Designing a minibinder for a PRD domain protein from Lactobacillaceae

Target sequence: MKFVNKINNNVALAQDEHDVDWVLIGRGIGFGKEPGDPITEDQIDRRFKAQKDEVTHQNPPAMLQHINPDTLQLATLVSDRVAERLGIHFSNYNYLALADHIDFALERAKGDQDYPTELRWDVKNLFPKEYAAAQYALALIQEQTGVKLPPSELTFFTYHFVSAQSDETLLEDTVEVANLANRIIEIVSYSFQMQPDPTSLNYARFMTHLRYFIIRQLKGGSEEIALDPLIGEVVKERYPKAYQAAVKIAEYLHQSKGWTISESEKMYLTLHIWRLTRE

Starting binder sequence: MDYDDEFVERFRELAEKQSFSYLKMYFFYRYPDLGIDDFRDFLEENGYRVFYVEDENGSPRLLKSRRRIQ

Every structure and binding outcome here comes from computation rather than experiment.

Problem: Is the binder's Y52H change predicted to strengthen or weaken binding?

Solution: Neither; predicted binding stays about the same, and the starting design remains the baseline. Neither tyrosine nor histidine holds a steady target contact from this first-strand position, which may explain the tolerance.

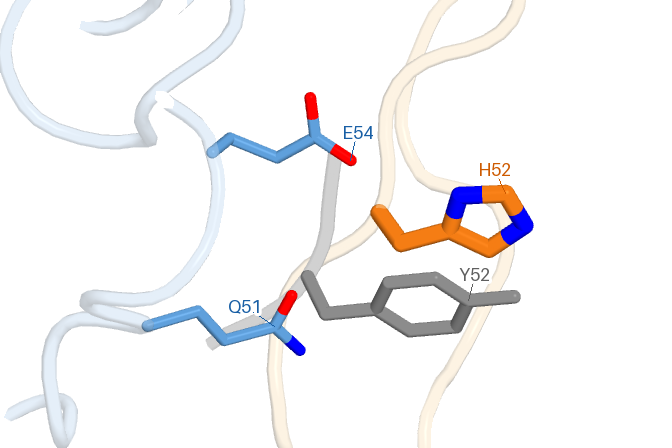
Y52H near target Q51 and E54, with the old side chain gray, the new one orange and target residues blue. These views use one predicted model apiece and draw its polar contacts as dashes; some don't hold up in repeat predictions, and the text doesn't count them.

Problem: Is predicted binding diminished in the R30K variant?

Solution: No, it is enhanced, and this becomes the baseline. Both residues are positive, and neither steadily contacts the target from the second helix. Elsewhere, binder F51 gains contact with target H66 while binder L63 leaves target Y93, so any benefit seems indirect.

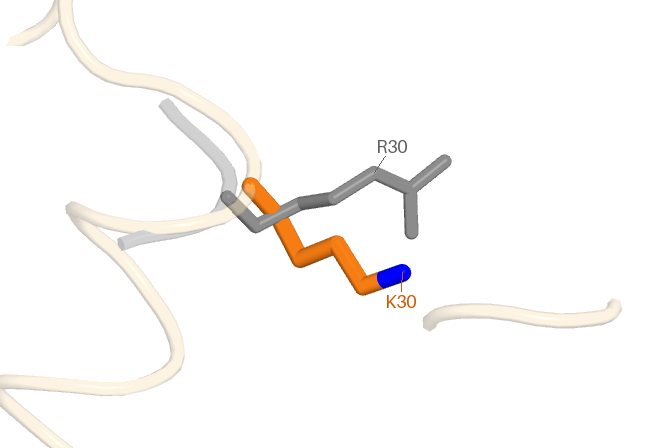
R30K, with no target residue close enough to draw.

Problem: Should we worry about Y52F, or not?

Solution: We should; binding is predicted to worsen greatly, so the baseline stays. Phenylalanine only grazes target T56 and P60, and binder F51 loses target H66. Since histidine was tolerated, this position may prefer a ring with a polar group, but the contacts do not explain so large a drop.

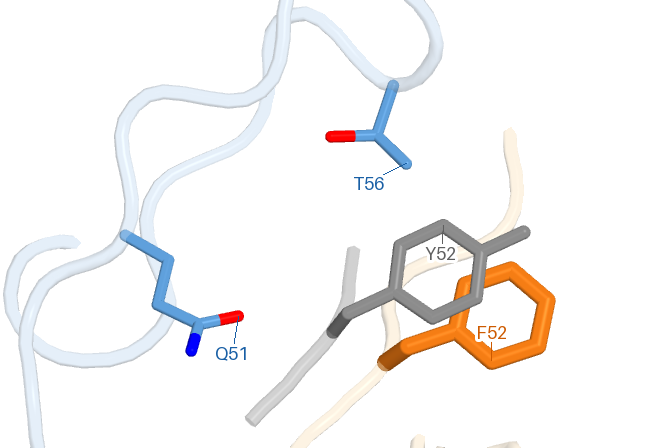
Y52F near target Q51 and T56.

Problem: Do Y29I and R66L together improve binding?

Solution: No, they make predicted binding far worse and are dropped. In the baseline, Y29 on the second helix rests against target L119 and W121, and R66 on the second strand hydrogen-bonds to target H66. Both replacements lack hydrogen-bonding side chains. The variant cannot be placed reliably on the target, so its contacts are unknown and neither change can be singled out.

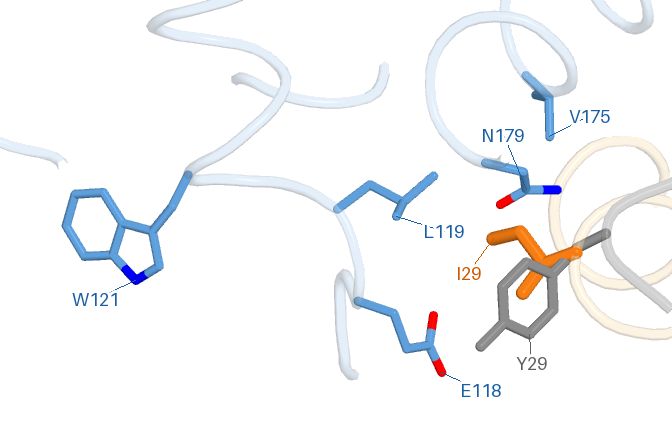
Y29I near target E118, L119, W121, V175 and N179.

Problem: What would you expect Y22T with E56D to do to binding, if anything?

Solution: The prediction is stronger binding, and both join the baseline. On the second helix, the smaller T22 keeps tyrosine's contact with target F156 and adds P116. In the loop between the strands, E56 sat near target D167, another negative charge. The shorter D56 instead nestles against target S91 and N92, hydrogen-bonding to N92's side chain and backbone. Binder R10 and K17 also gain salt bridges to target D114 and D112, respectively, though binder F28 loses target V175 and N179. Better fit and less repulsion may both help, but this round cannot divide the credit.

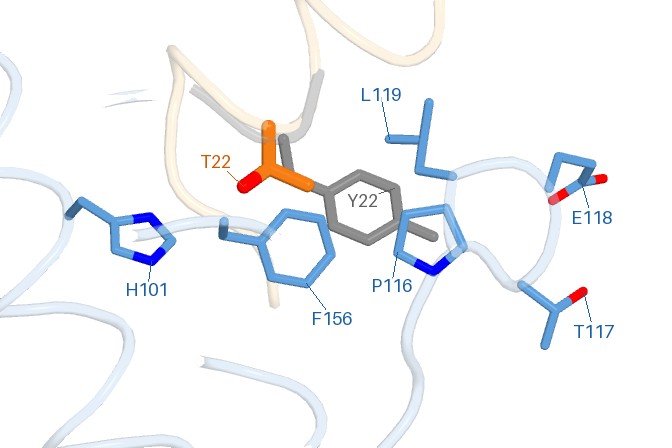
Y22T near target P116, E118, L119 and F156.

Problem: Does the variant with D33E and D55P bind more tightly than the baseline?

Solution: No, it is predicted to bind far less tightly and is discarded. Loop residue D33 only brushed target K257, and glutamate has no steady partner. D55, on the first strand, hydrogen-bonded to target S91 and the Y93 backbone; proline cannot replace those bonds and makes no lasting contact. Binder D56 loses contacts too, and binder K30 loses a salt bridge it had by now formed with target E118. D55P is the likelier cause, though it is not tested alone.

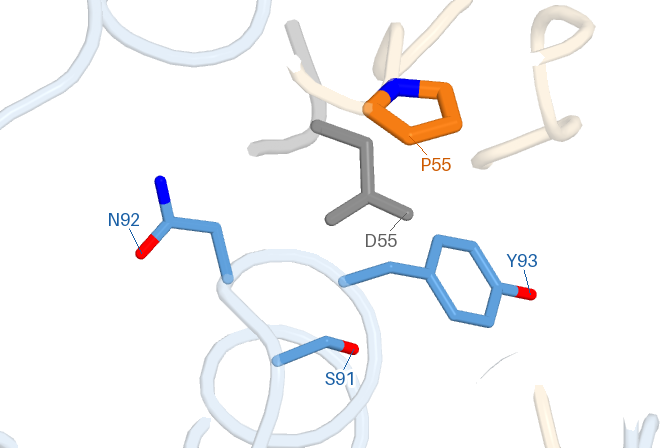
D55P near target S91, N92 and Y93.

Problem: Is S59R predicted to strengthen or weaken binding?

Solution: To weaken it, so serine stays. S59, on the second strand, had no steady partner, whereas arginine forms a salt bridge with target E168 and a hydrogen bond to target D167's backbone. However, binder D55 loses both hydrogen bonds and binder K30 its salt bridge. The new contacts apparently cost more than they bring.

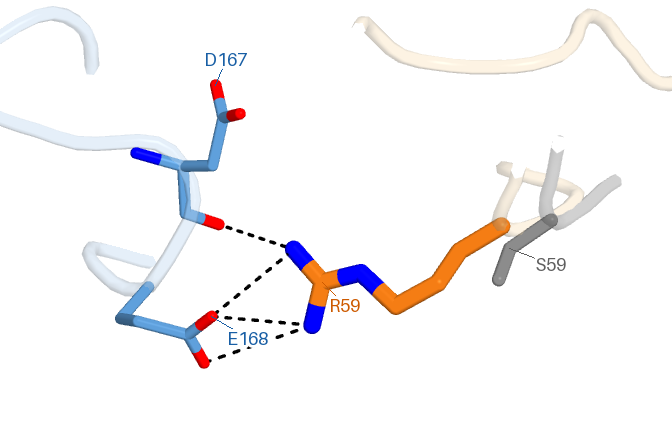
S59R near target D167 and E168.

Problem: Is predicted binding diminished in the Y29V variant?

Solution: Yes, and the baseline keeps tyrosine. Its ring spans target E118, L119, W121 and N179, while valine reaches only L119. This part of the target seems to need more reach than a short, branched side chain offers.

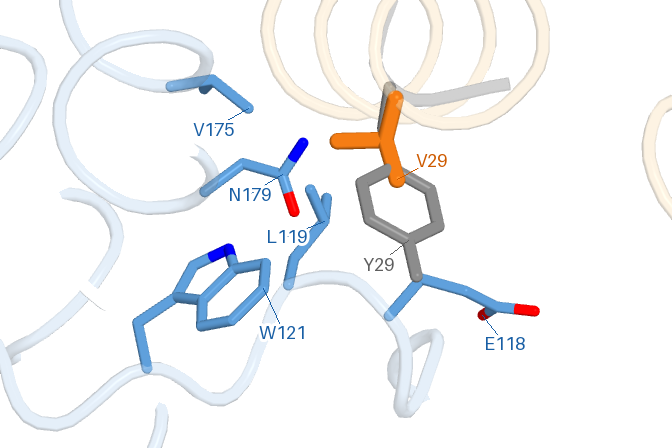
Y29V near target E118, L119, W121 and N179.

Problem: Are K17E and F28Y together cause for concern, or not?

Solution: They are; binding is predicted to worsen, and neither is kept. On the first helix, K17 formed a salt bridge with target D112. Glutamate loses it and, despite a hydrogen bond to target D114's backbone, sits near that residue's negative charge. On the second helix, F28 touched target E172; tyrosine hydrogen-bonds to E168 and E172 and also touches V175. The charge reversal plausibly outweighs these gains, but the effects are not separated.

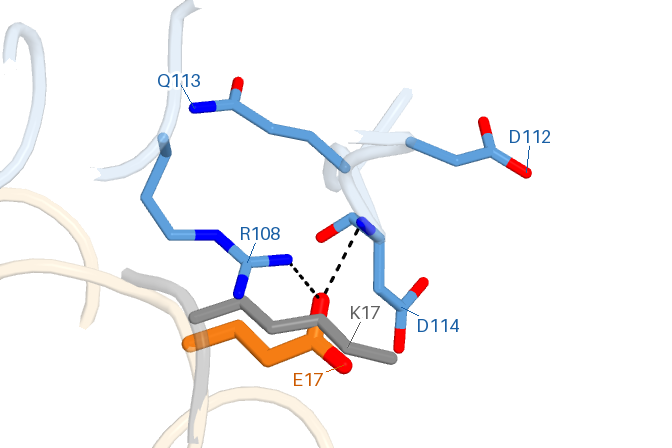
K17E near target R108, D112 and D114.

Problem: Do D56A and R61K together improve binding?

Solution: No, predicted binding is far worse, and the baseline stands. Alanine gives up aspartate's hold on target S91 and N92 and merely skims D167, while binder D55 loses its hydrogen bonds. On the second strand, K61 lies against target Y93 just as arginine did. That points toward D56A without isolating it.

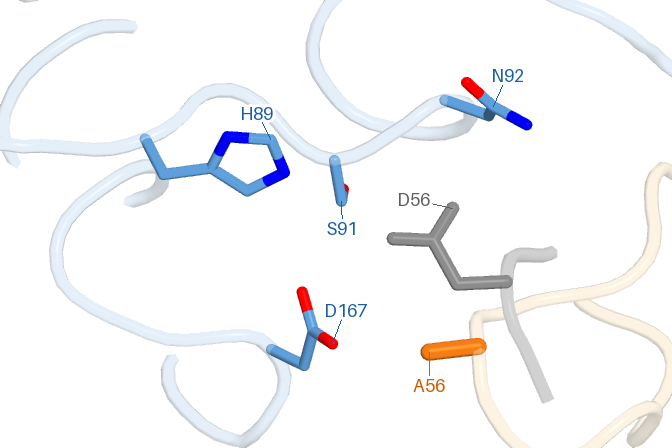
D56A near target H89, S91, N92 and D167.

Problem: What would you expect the binder's E54K change to do to binding, if anything?

Solution: Probably nothing; the prediction is about level, so the baseline is unchanged. On the first strand, glutamate had only a faint contact with target N92. Lysine makes a salt bridge with target D53, and nearby binder backbone gains hydrogen bonds to target Q58, but binder D55 loses its bond to target Y93. Gains and losses may cancel.

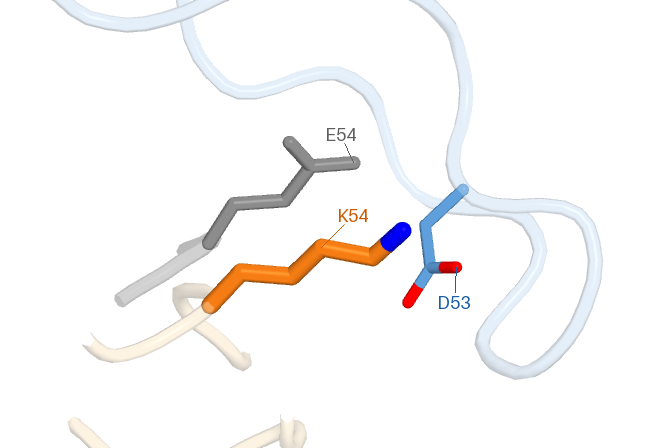
Binder E54K near target D53.

Problem: Does the variant with D55F and R66E bind more tightly than the baseline?

Solution: No, it is modelled as binding far less tightly and is set aside. F55 lies against target N92 and Y93 but cannot make aspartate's hydrogen bonds, and binder D56 loses part of its hold. Binder E66, with its charge reversed, loses arginine's contact with target H66. Either change could be responsible.

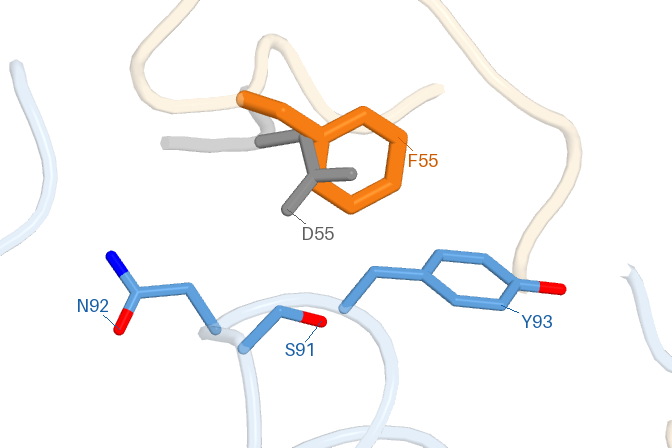
D55F near target S91, N92 and Y93.

Problem: Are S21H and R61Y together predicted to strengthen or weaken binding?

Solution: To weaken it greatly, so neither is adopted. S21, early in the second helix, hydrogen-bonded to target H160, and binder R61 lay against target Y93. The new rings may fit poorly, but with no trustworthy placement of this variant, that is only a guess.

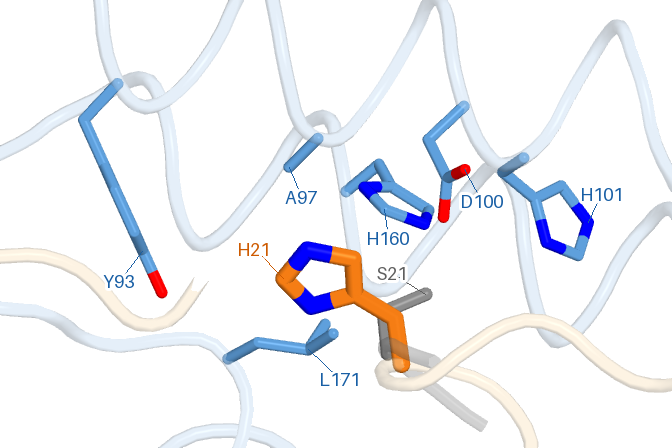
S21H near target D100, H101, H160 and L171.

Problem: Is predicted binding diminished in the L63P variant?

Solution: Yes, severely, and the baseline stays. From the second strand, leucine sits against target Y93, L96 and A97. Proline keeps none of these contacts, and binder D55 loses its hydrogen bonds. Proline is short and lacks a backbone NH, so it may both vacate this hydrophobic patch and distort the strand.

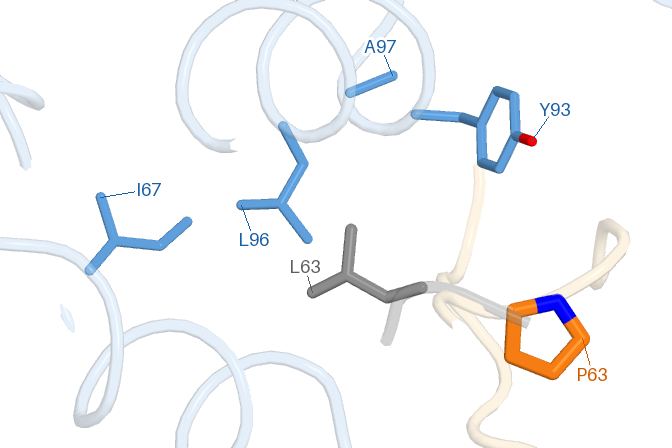
L63P near target Y93, L96 and A97.

Problem: Should we worry about D56F, or not?

Solution: We should; predicted binding falls sharply, so aspartate stays. The ring touches target H89, S91 and D167, but the hydrogen bonds to N92 vanish, as do those of binder D55. With the glutamate and alanine variants, this suggests that the loop needs a short side chain able to accept hydrogen bonds.

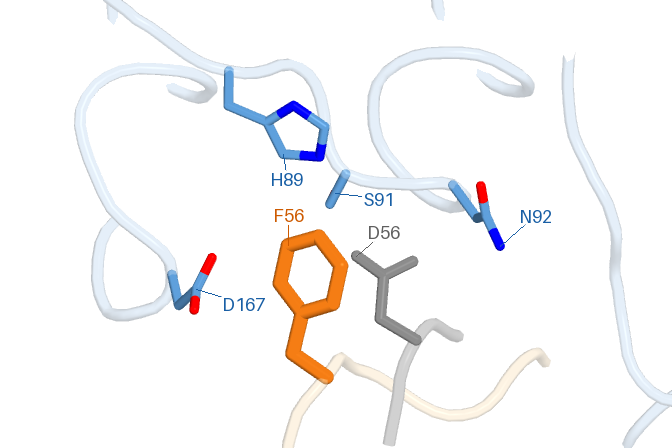
D56F near target H89, S91, N92 and D167.

Problem: Does L63F improve binding?

Solution: Yes, predicted binding improves, and this becomes the baseline. Phenylalanine keeps leucine's contact with target L96 and trades Y93 and A97 for I67 and D100. On the first strand, binder Y52 gains a backbone hydrogen bond to target Q51, and binder V53 meets target F48. The larger hydrophobic side chain may fill this patch better and help seat both strands.

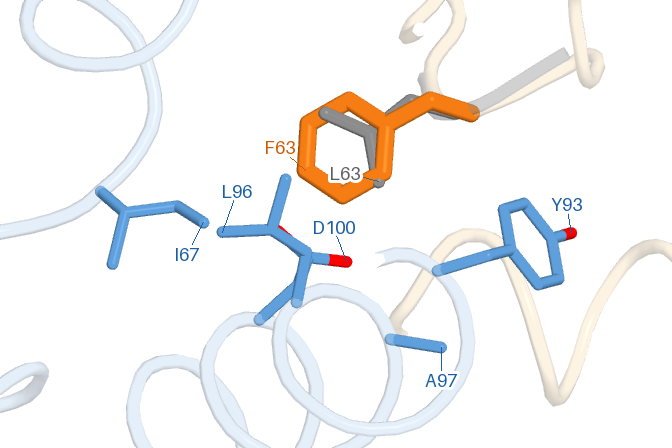
L63F near target I67, Y93, L96, A97 and D100.

The best design overall carries R30K, Y22T, E56D and L63F. It has a confidently modelled interface and is predicted to bind far better than the start.

Final binder sequence: MDYDDEFVERFRELAEKQSFSTLKMYFFYKYPDLGIDDFRDFLEENGYRVFYVEDDNGSPRLFKSRRRIQ

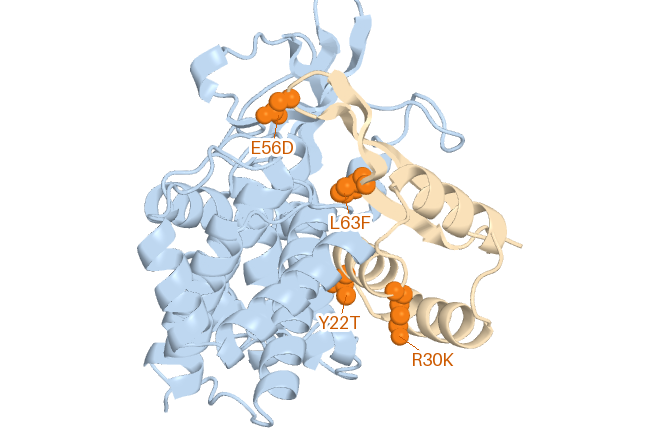
The final complex, with the target pale blue, the binder pale orange and side chains that differ from the start as orange spheres.

The predictions favor a binder that grips this target with both helix and strands. On the second helix, they favor a large aromatic residue at 29 against target L119 and W121, and lysine at 30. Small polar residues at 21 and 22, facing target H160 and F156, and a positive residue at 17, beside target D112 and D114, also appear suitable, though these were changed only in pairs. Binder M25, never varied, supplies a broad hydrophobic contact around target F156, Y159 and L171.

On the strands, the predictions favor a bulky hydrophobic residue at 63 against target I67 and L96, with aspartates at 55 and in the adjoining loop at 56 hydrogen-bonding to target S91, N92 and Y93. Variants that replace arginine at 61 or 66 all fare poorly, though always alongside another change. The predictions argue against proline in the strands, nonpolar residues at 55 or 56, phenylalanine at 52, a small side chain at 29, negative charge beside the target's aspartates, and new contacts gained at the expense of the hydrogen bonds around target N92.